The target is a DUF4124 domain-containing protein from the Telluria group, and the sequence shown may represent a single domain of it. The binding site extends from a group of strands, through a proline-rich loop, and along a helix. The binder is a helical miniprotein of 74 residues.

Target sequence: MKPLPLLLLAMALPAGAQALHKCTIDGKVSYSQQPCEKGVASTIEVPAAPAPDPAAAANLKRQERDAEKLASQRRKREAREERESLAEARAVASHNKKCKKLQMQHKWAEEDARGATLQNTERAKQKAKRAADMYQLECGG

Starting binder sequence: SKQFEYGLLIYAAQLSTFIQKTEADLKATKKRAKKVGDKDDELAAELKDDIKKLENAIKNAQAALDRAEEILAQ

Predicted complex (target, then binder):
């Protein structure tokens, strides 16, 4: 076996070497590992793992920490809103169930009043009025 | 000098990524604040505060990127 095939395999460099795209849009410069979508583009070859400026690295870490605090606050707020939305949905469902019950009670009391004997008619009418009043008060009728 | 320049380029790329992500967050937060409107005063105030903080973060990061680009342009 000739050693030439091994040399070709050894030339397979890791993806750590990178091309940065300098993108200029309306005089504003940005840098990206992705090709520029808009504006004037140029490409800069950067060696893998260059030594960072320590002050710049500390500033970026501070900015990232501040951004994580905002994201955490948003997650907590969204969780609170979800709990409140679920509680509201449960309250609506509970109210609808109560209104269905009151509607049926009102309907049955009206039927009983229509069918009441002379002896029972005053009691039956009073019960029907109370049921109607409860239904109207709670459910708007 | 070349090593410093490469480090500054990586920092500028990291700032550019941070700005892009934070601008997306800002846009989404403004959209949500518009939907809330006057329906929930507490939530509207929280979203307005978030918008202010995101705008400040973008402003600070953009200033840092401008300084880095000024150095790189020398």
């Amino acid at each position: 076996m000739k050693p030439l095939p091994l040399l070709l395999l050894a030339m397979a460099l890791p993806a750590g070497a990178q091309a940065l795209h300098k993108c200029t849009i309306d005089g504003k410069v940005s840098y990206s590992q992705q090709p520029c979508e808009k504006g004037v583009a140029s490409t800069i070859e950067v060696p893998a793992a260059p030594a960072p400026d320590p002050a710049a690295a500390a500033n970026l870490k501070r900015q990232e920490r501040d951004a994580e605090k905002l994201a955490s606050q948003r997650r907590k707020r969204e969780a609170r809103e979800e709990r409140e939305s679920l509680a509201e949905a449960r309250a609506v469902a509970s109210h609808n169930k109560k209104c269905k019950k009151l509607q049926m009670q009102h309907k049955w009391a009206e039927e009983d009043a229509r069918g009441a004997t002379l002896q029972n008619t005053e009691r039956a009418k009073q019960k029907a009025k109370r049921a109607a009043d409860m239904y109207q008060l709670e459910c708007g009728g | 000098s070349k090593q410093f320049e490469y480090g500054l380029l990586i920092y500028a790329a990291q700032l550019s990524t941070f700005i892009q992500k934070t601008e997306a967050d800002l846009k989404a937060t403004k959209k949500r604040a518009k939907k809330v409107g006057d329906k929930d005063d507490e939530l509207a105030a929280e979203l307005k505060d978030d918008i202010k903080k995101l705008e400040n973060a973008i402003k600070n990061a953009q200033a840092a990127l401008d300084r880095a680009e000024e150095i790189l342009a020398q």

All structures and binding effects described here are computed predictions rather than measurements. Substitutions are always in the binder, and each trial is compared with the parent sequence, the best design up to that point. The parent changes only where stated.

Trial 1 changes alanine 12 to valine, at a first-helix position that rests against target Tyr31. Following this substitution, the binder is predicted to bind far less tightly. No reliable bound arrangement emerges. A plausible explanation is that the helix lies too close to the tyrosine ring to admit a branched side chain.

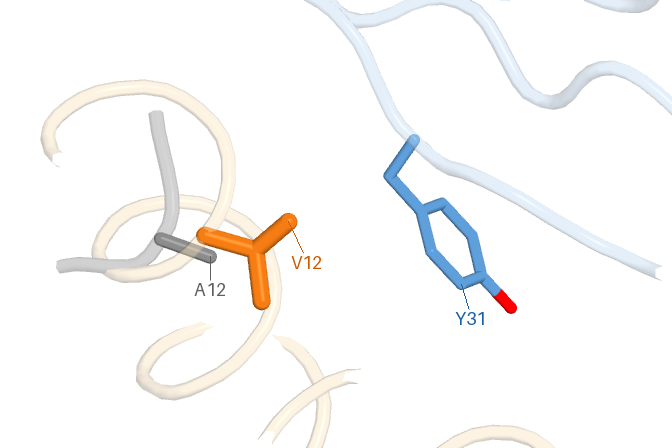
Alanine 12 to valine beside target Tyr31, with the old side chain in gray, the new one in orange and the target in blue. Here and below, any dashes link polar atoms that lie close in one sampled model; the text goes by what most predictions agree on, which may be fewer bonds.

Trial 2 changes alanine 57 to leucine in the second helix, where the alanine has no consistent target partner. Predicted binding improves, and this variant becomes the parent sequence. Leu57 lies against Gln63, Asp66 and Ala67 of the target helix, probably filling space that a methyl group cannot reach. Elsewhere, binder Arg32 loses both a salt bridge to target Glu78 and an unfavorable approach to target Arg77.

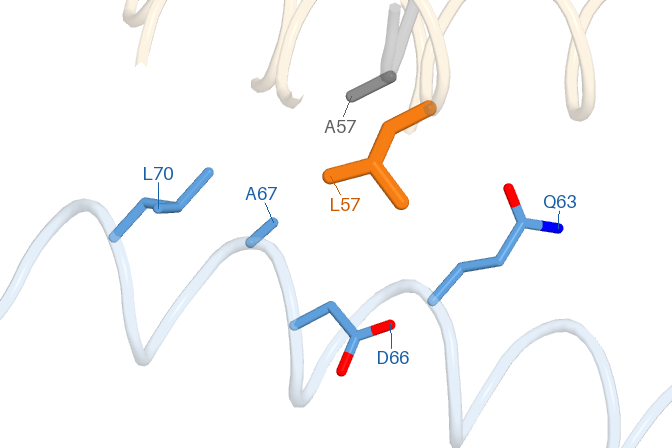
Alanine 57 to leucine, with target Gln63, Asp66, Ala67 and Leu70.

Trial 3 changes leucine 57 to valine, replacing the side chain that meets target Gln63, Asp66 and Ala67. The variant is modelled as a weaker binder. Val57 only grazes target Gln63 and Asp66, and some contacts with the strands rearrange. With alanine and valine both inferior to leucine, this position appears to need reach as well as hydrophobicity.

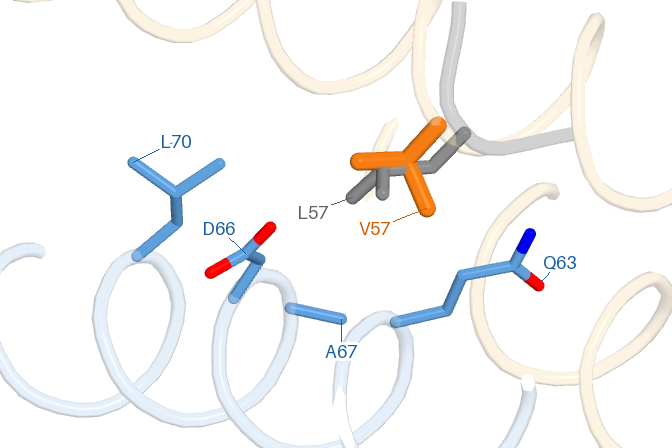
Leucine 57 to valine, with target Gln63, Asp66, Ala67 and Leu70.

Trial 4 changes glutamate 69 to aspartate. Late in the second helix, the glutamate forms a salt bridge with target Lys22, touches Val29 and hydrogen-bonds to Tyr31. The variant is probably indistinguishable from the parent in predicted affinity. Asp69 keeps all these interactions, suggesting that a shorter acidic side chain serves equally well.

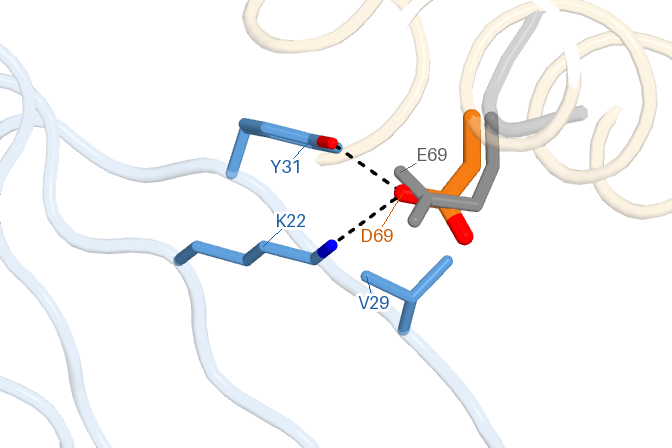
Glutamate 69 to aspartate, with target Lys22, Val29 and Tyr31.

Trial 5 combines leucine 9 to isoleucine, isoleucine 10 to lysine, tyrosine 11 to leucine and leucine 47 to phenylalanine. In the parent, Leu9 contacts target Tyr31 and Ile44, Ile10 meets target Val46, Tyr11 meets target Ala56, and Leu47 brushes target Arg77. The predicted outcome is a gain of affinity, and all four substitutions are carried forward. Ile9 retains target Tyr31, while the other new residues make only glancing contacts. Binder Phe4 and Leu8 now engage target Pro52, although binder Ala12 and Ser16 lose strand contacts. Better seating on the loop may explain the gain, but no single substitution can be credited.

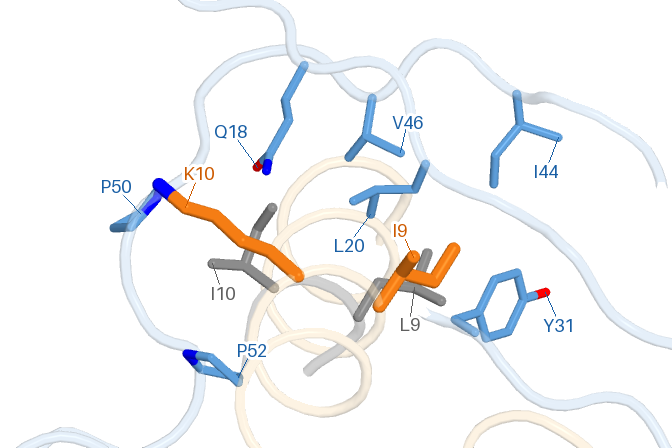
Leucine 9 to isoleucine and isoleucine 10 to lysine, with target residues including Gln18, Leu20, Tyr31 and Val46.

Trial 6 combines phenylalanine 4 to arginine, leucine 8 to isoleucine, phenylalanine 18 to tyrosine and leucine 43 to tyrosine. Phe4 and Leu8 rest on target Pro52, Phe18 lies among target Leu60, Gln63, Glu64 and Ala67, and Leu43 skims target Arg77 and Glu81. With these changes, the binder is expected to bind much less tightly. Tyr18 hydrogen-bonds to the backbone of target Gln63 and Tyr43 to target Arg80, but Tyr18 loses target Ala67 and Ile8 largely withdraws from target Pro52. The added hydrogen bonds may not repay poorer packing and the cost of burying polar groups.

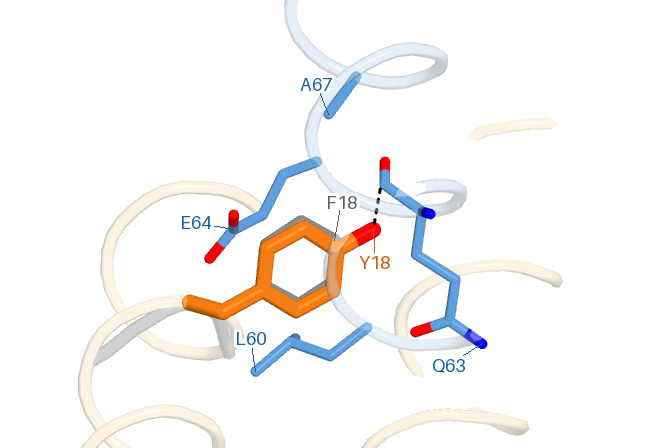
Phenylalanine 18 to tyrosine, with target Leu60, Gln63, Glu64 and Ala67.

Trial 7 changes asparagine 60 to glutamine, at a second-helix position in marginal contact with target Gln63. Computed binding worsens. The longer side chain gains a hydrogen bond to that same residue, so the contacts do not explain the decline.

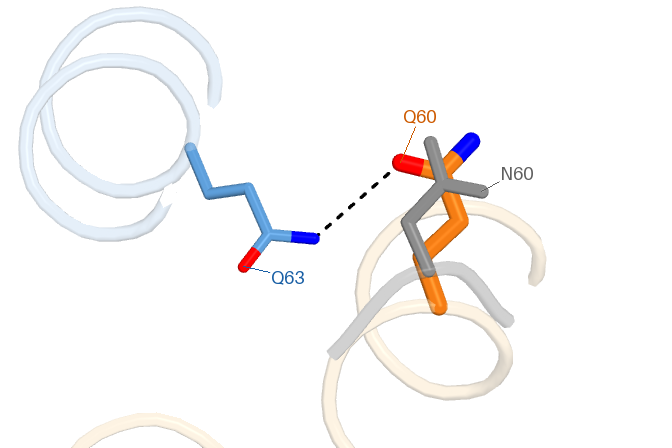
Asparagine 60 to glutamine, with target Gln63.

Trial 8 combines tyrosine 6 to aspartate, glutamine 20 to serine, arginine 32 to glutamate and glutamate 69 to isoleucine. Tyr6 covers target Val46 and Pro47, Gln20 hydrogen-bonds to target Glu37, Arg32 pairs with target Glu81, and Glu69 now touches target Ser30. The variant behaves as a poorer binder in the prediction. The binder shifts, and Asp6 and Ser20 have no stable partners. Glu32 pairs with target Arg77 but approaches target Glu78 and Glu81, while Ile69 meets target Tyr31 and Ile44. Loss of the tyrosine's packing is one possible cause.

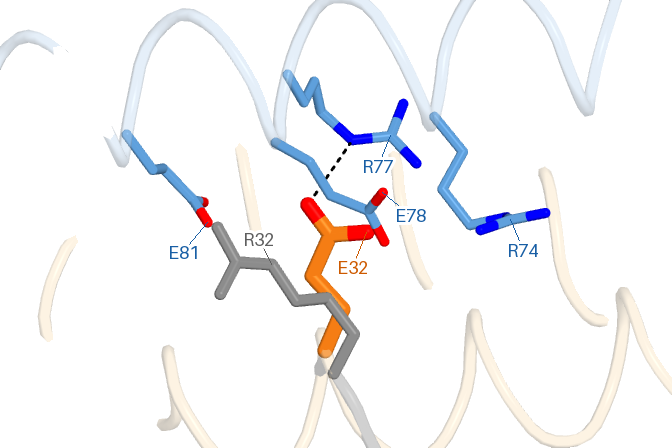
Arginine 32 to glutamate, with target Arg74, Arg77, Glu78 and Glu81.

Trial 9 combines tyrosine 6 to glycine, phenylalanine 18 to tryptophan, glutamine 20 to valine and arginine 32 to isoleucine. On the target, the original residues respectively engage Val46 and Pro47, the helix from Leu60 to Ala67, Glu37, and Glu81. Binding is predicted to be far looser than the parent's. The variant cannot be placed with confidence. Lost packing, lost polar interactions and crowding by tryptophan could each contribute.

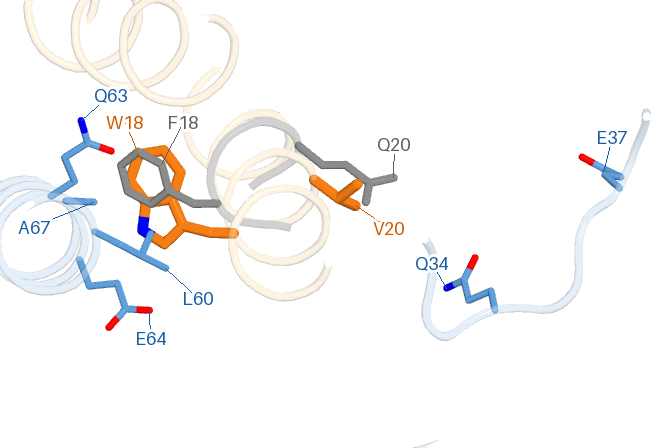
Phenylalanine 18 to tryptophan and glutamine 20 to valine, with target Gln34, Glu37, Leu60, Gln63, Glu64 and Ala67.

Trial 10 combines lysine 10 to isoleucine, leucine 11 to tyrosine, serine 16 to methionine and arginine 32 to glutamate. Lys10 and Ser16 only brush the target strands, Leu11 skims target Pro52, Ala56 and Leu60, and Arg32 pairs with target Glu81. The prediction is a gain of affinity, making this variant the parent sequence. Ile10 regains target Val46, and Tyr11 fits closely against the residues that leucine skimmed. Met16 remains peripheral, while Glu32 forms a salt bridge with target Arg77 despite nearby Glu78 and Glu81. Binder Phe47 also settles against that arginine. Fuller packing probably helps, although the individual effects are not separated.

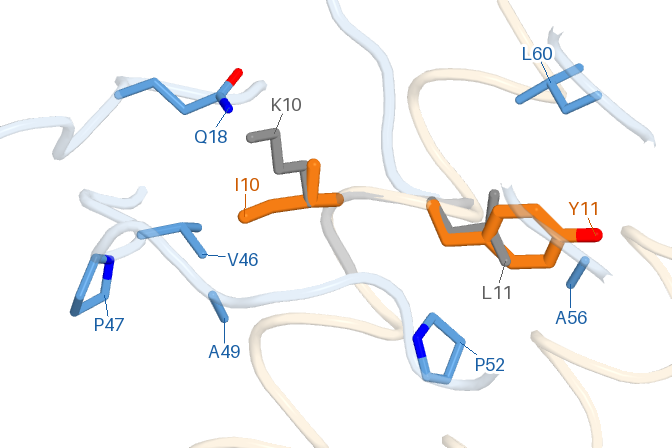
Lysine 10 to isoleucine and leucine 11 to tyrosine, with target residues including Val46, Pro52, Ala56 and Leu60.

Trial 11 combines phenylalanine 18 to leucine, alanine 45 to glutamate, phenylalanine 47 to leucine and glutamate 69 to leucine. Phe18 occupies its patch on the target helix, Ala45 has no steady partner, Phe47 leans on target Arg77, and Glu69 grazes target Lys28, Val29 and Ser30. Following these substitutions, the binder is predicted to bind less tightly. Leu18 loses target Leu60 and Ala67, Leu47 scarcely reaches target Arg77, and Glu45 stays free. Losing the aromatic surfaces may outweigh new contacts such as that between Leu69 and target Tyr31.

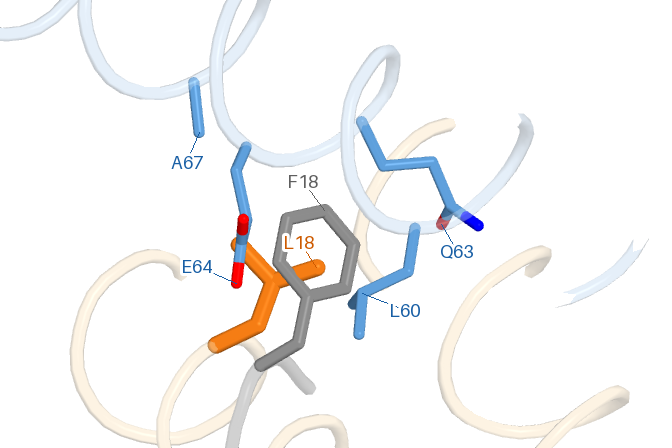
Phenylalanine 18 to leucine, with target Leu60, Gln63, Glu64 and Ala67.

Trial 12 changes leucine 43 to glutamate, at a second-helix position that lightly touches target Arg77. Predicted binding holds steady. Glu43 makes no lasting contact, and binder Tyr11 loses target Pro52. Position 43 seems too peripheral for an acid there to form a useful salt bridge.

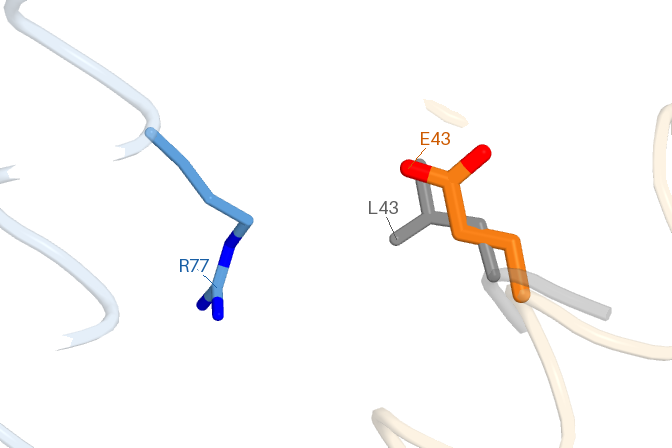
Leucine 43 to glutamate, with target Arg77.

Trial 13 changes phenylalanine 4 to tyrosine, altering a ring that lies on target Pro52. The variant is modelled as equivalent to the parent. Tyr4 keeps the contact, suggesting that the ring does the work and the hydroxyl adds little.

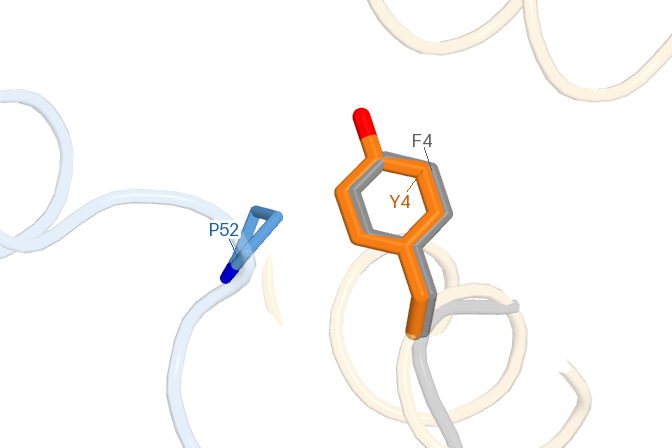
Phenylalanine 4 to tyrosine, with target Pro52.

Trial 14 combines glycine 7 to alanine, tyrosine 11 to glutamine, alanine 44 to lysine and glutamate 69 to phenylalanine. Gly7 skirts the target loop, Tyr11 spans target Pro52, Ala56 and Leu60, Ala44 has no stable partner, and Glu69 brushes a target strand. The variant is expected to bind far more loosely than the parent. The binder shifts, with Phe69 against target Leu20, Tyr31, Ser32 and Gln33. Ala7 and Gln11 make only faint contacts, Lys44 makes none, and binder Phe4 and Leu8 leave target Pro52. New packing on the strands apparently cannot replace the hold on the loop.

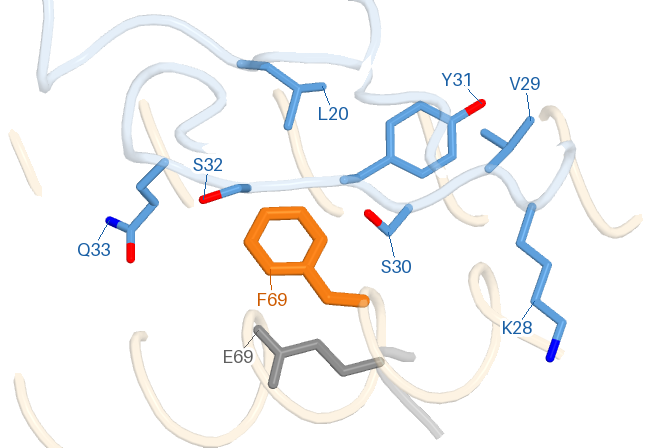
Glutamate 69 to phenylalanine, with target Leu20 and Lys28 through Gln33.

Trial 15 combines glutamine 3 to glutamate, phenylalanine 4 to tyrosine, phenylalanine 47 to isoleucine and glutamate 69 to asparagine. The first three contact target Pro50, Pro52 and Arg77, respectively, while Glu69 lightly touches a strand. The predicted outcome is essentially no change in affinity. Both proline contacts persist, whereas Ile47 and Asn69 hardly reach the target. A new salt bridge between binder Glu46 and target Arg77 may offset the lost ring.

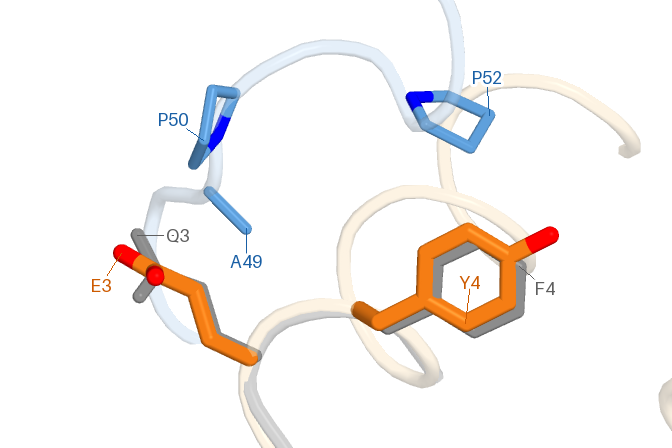
Glutamine 3 to glutamate and phenylalanine 4 to tyrosine, with target Ala49, Pro50 and Pro52.

Trial 16 changes leucine 72 to valine near the binder's C terminus, where the leucine contacts target Tyr31. After this substitution, the binder is predicted to bind about as tightly as the parent. Val72 still reaches the ring, so a smaller hydrophobic residue appears sufficient.

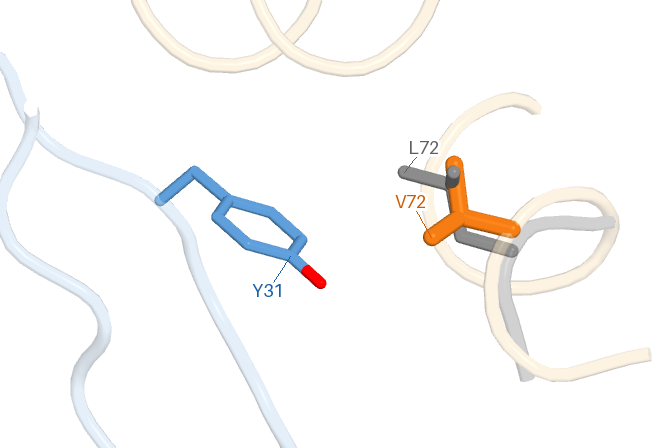
Leucine 72 to valine, with target Tyr31.

Trial 17 changes tyrosine 6 to methionine, replacing the ring that covers target Val46 and Pro47. Computed binding worsens sharply. Met6 retains the proline contact but loses the valine. A flexible chain probably cannot cover this junction of strand and loop as a broad ring does, consistent with the earlier variants carrying aspartate or glycine here.

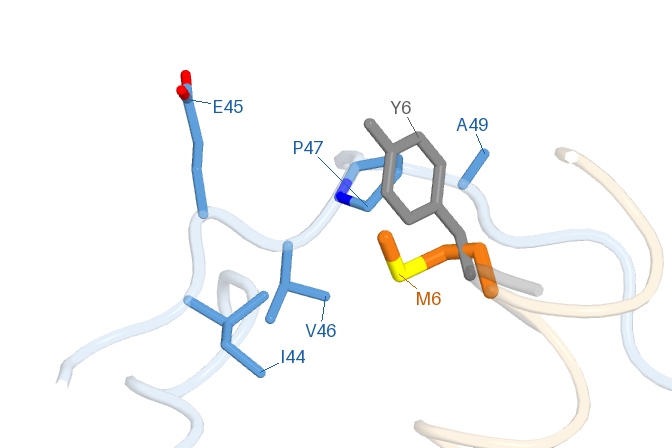
Tyrosine 6 to methionine, with target Ile44 through Pro47 and Ala49.

Trial 18 combines leucine 15 to isoleucine, phenylalanine 18 to aspartate, leucine 57 to valine and glutamate 69 to arginine. The first three lie against the target helix between Leu60 and Ala67, and Glu69 grazes target Lys28 through Ser30. The variant is modelled as a severely compromised binder, with no dependable bound arrangement. Valine 57 is already unfavorable alone, and Asp18 would replace a nonpolar ring with a charge near target Glu64, plausibly compounding the loss.

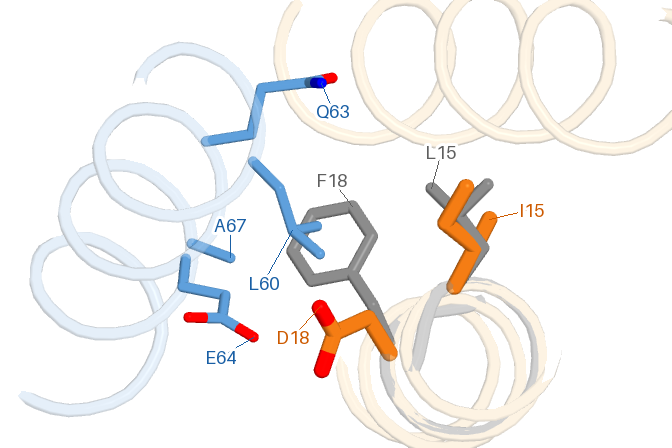
Phenylalanine 18 to aspartate and leucine 15 to isoleucine, superimposed on the parent's pose, with target Leu60, Gln63, Glu64 and Ala67.

Trial 19 combines phenylalanine 4 to serine, leucine 8 to serine, leucine 43 to aspartate and leucine 57 to lysine. Phe4 and Leu8 rest on target Pro52, Leu43 brushes target Arg77, and Leu57 meets target Gln63, Asp66 and Ala67. Predicted binding is much looser than the parent's. No well-defined complex results, perhaps because hydrophobic contacts with the loop and the helix are removed together.

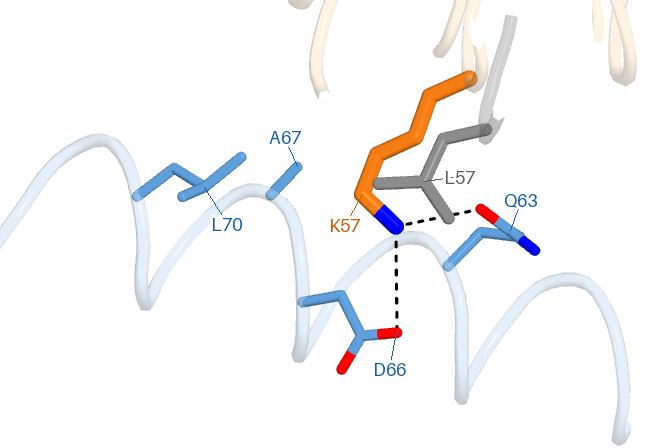
Leucine 57 to lysine, with target Gln63, Asp66, Ala67 and Leu70.

The best design overall comes from trial 10. It has a confidently modelled interface and is predicted to bind far better than the starting sequence, from which it differs by carrying Ile9, Met16, Glu32, Phe47 and Leu57.

Final binder sequence: SKQFEYGLIIYAAQLMTFIQKTEADLKATKKEAKKVGDKDDELAAEFKDDIKKLENLIKNAQAALDRAEEILAQ

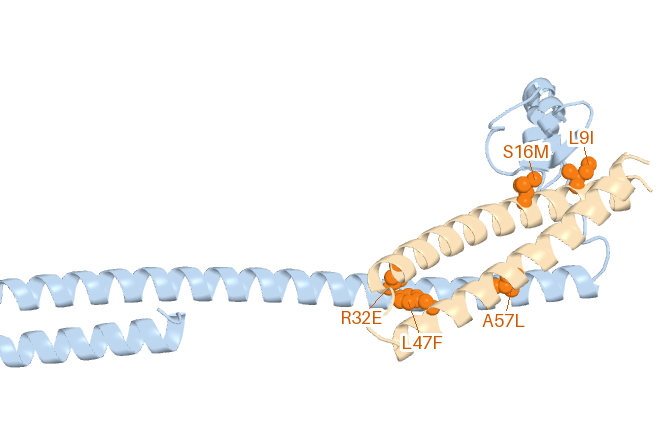
The final complex, with the target in pale blue, the binder in pale orange and side chains that differ from the start as orange spheres.

The predictions favor a binder that packs against the target's strands, loop and helix at once. Single substitutions give the clearest preferences: tyrosine at binder position 6 over target Val46 and Pro47, a small alanine at position 12, and leucine at position 57 reaching target Gln63, Asp66 and Ala67. Combined substitutions suggest, less directly, aromatic or aliphatic residues at positions 4 and 8 around target Pro52, isoleucine at 10 on target Val46, tyrosine at 11 between loop and helix, and phenylalanine at 18 on the helix. Further along, binder Asp25 complements target Arg74, and binder Glu32 and Asp50 complement target Arg77, although their individual value is untested.

Tyrosine at 4, glutamate at 43, aspartate at 69 and valine at 72 are each tolerated. The predictions disfavor crowding position 12, shortening position 57, removing the ring at position 6, and giving up nonpolar packing for charges or extra hydrogen bonds.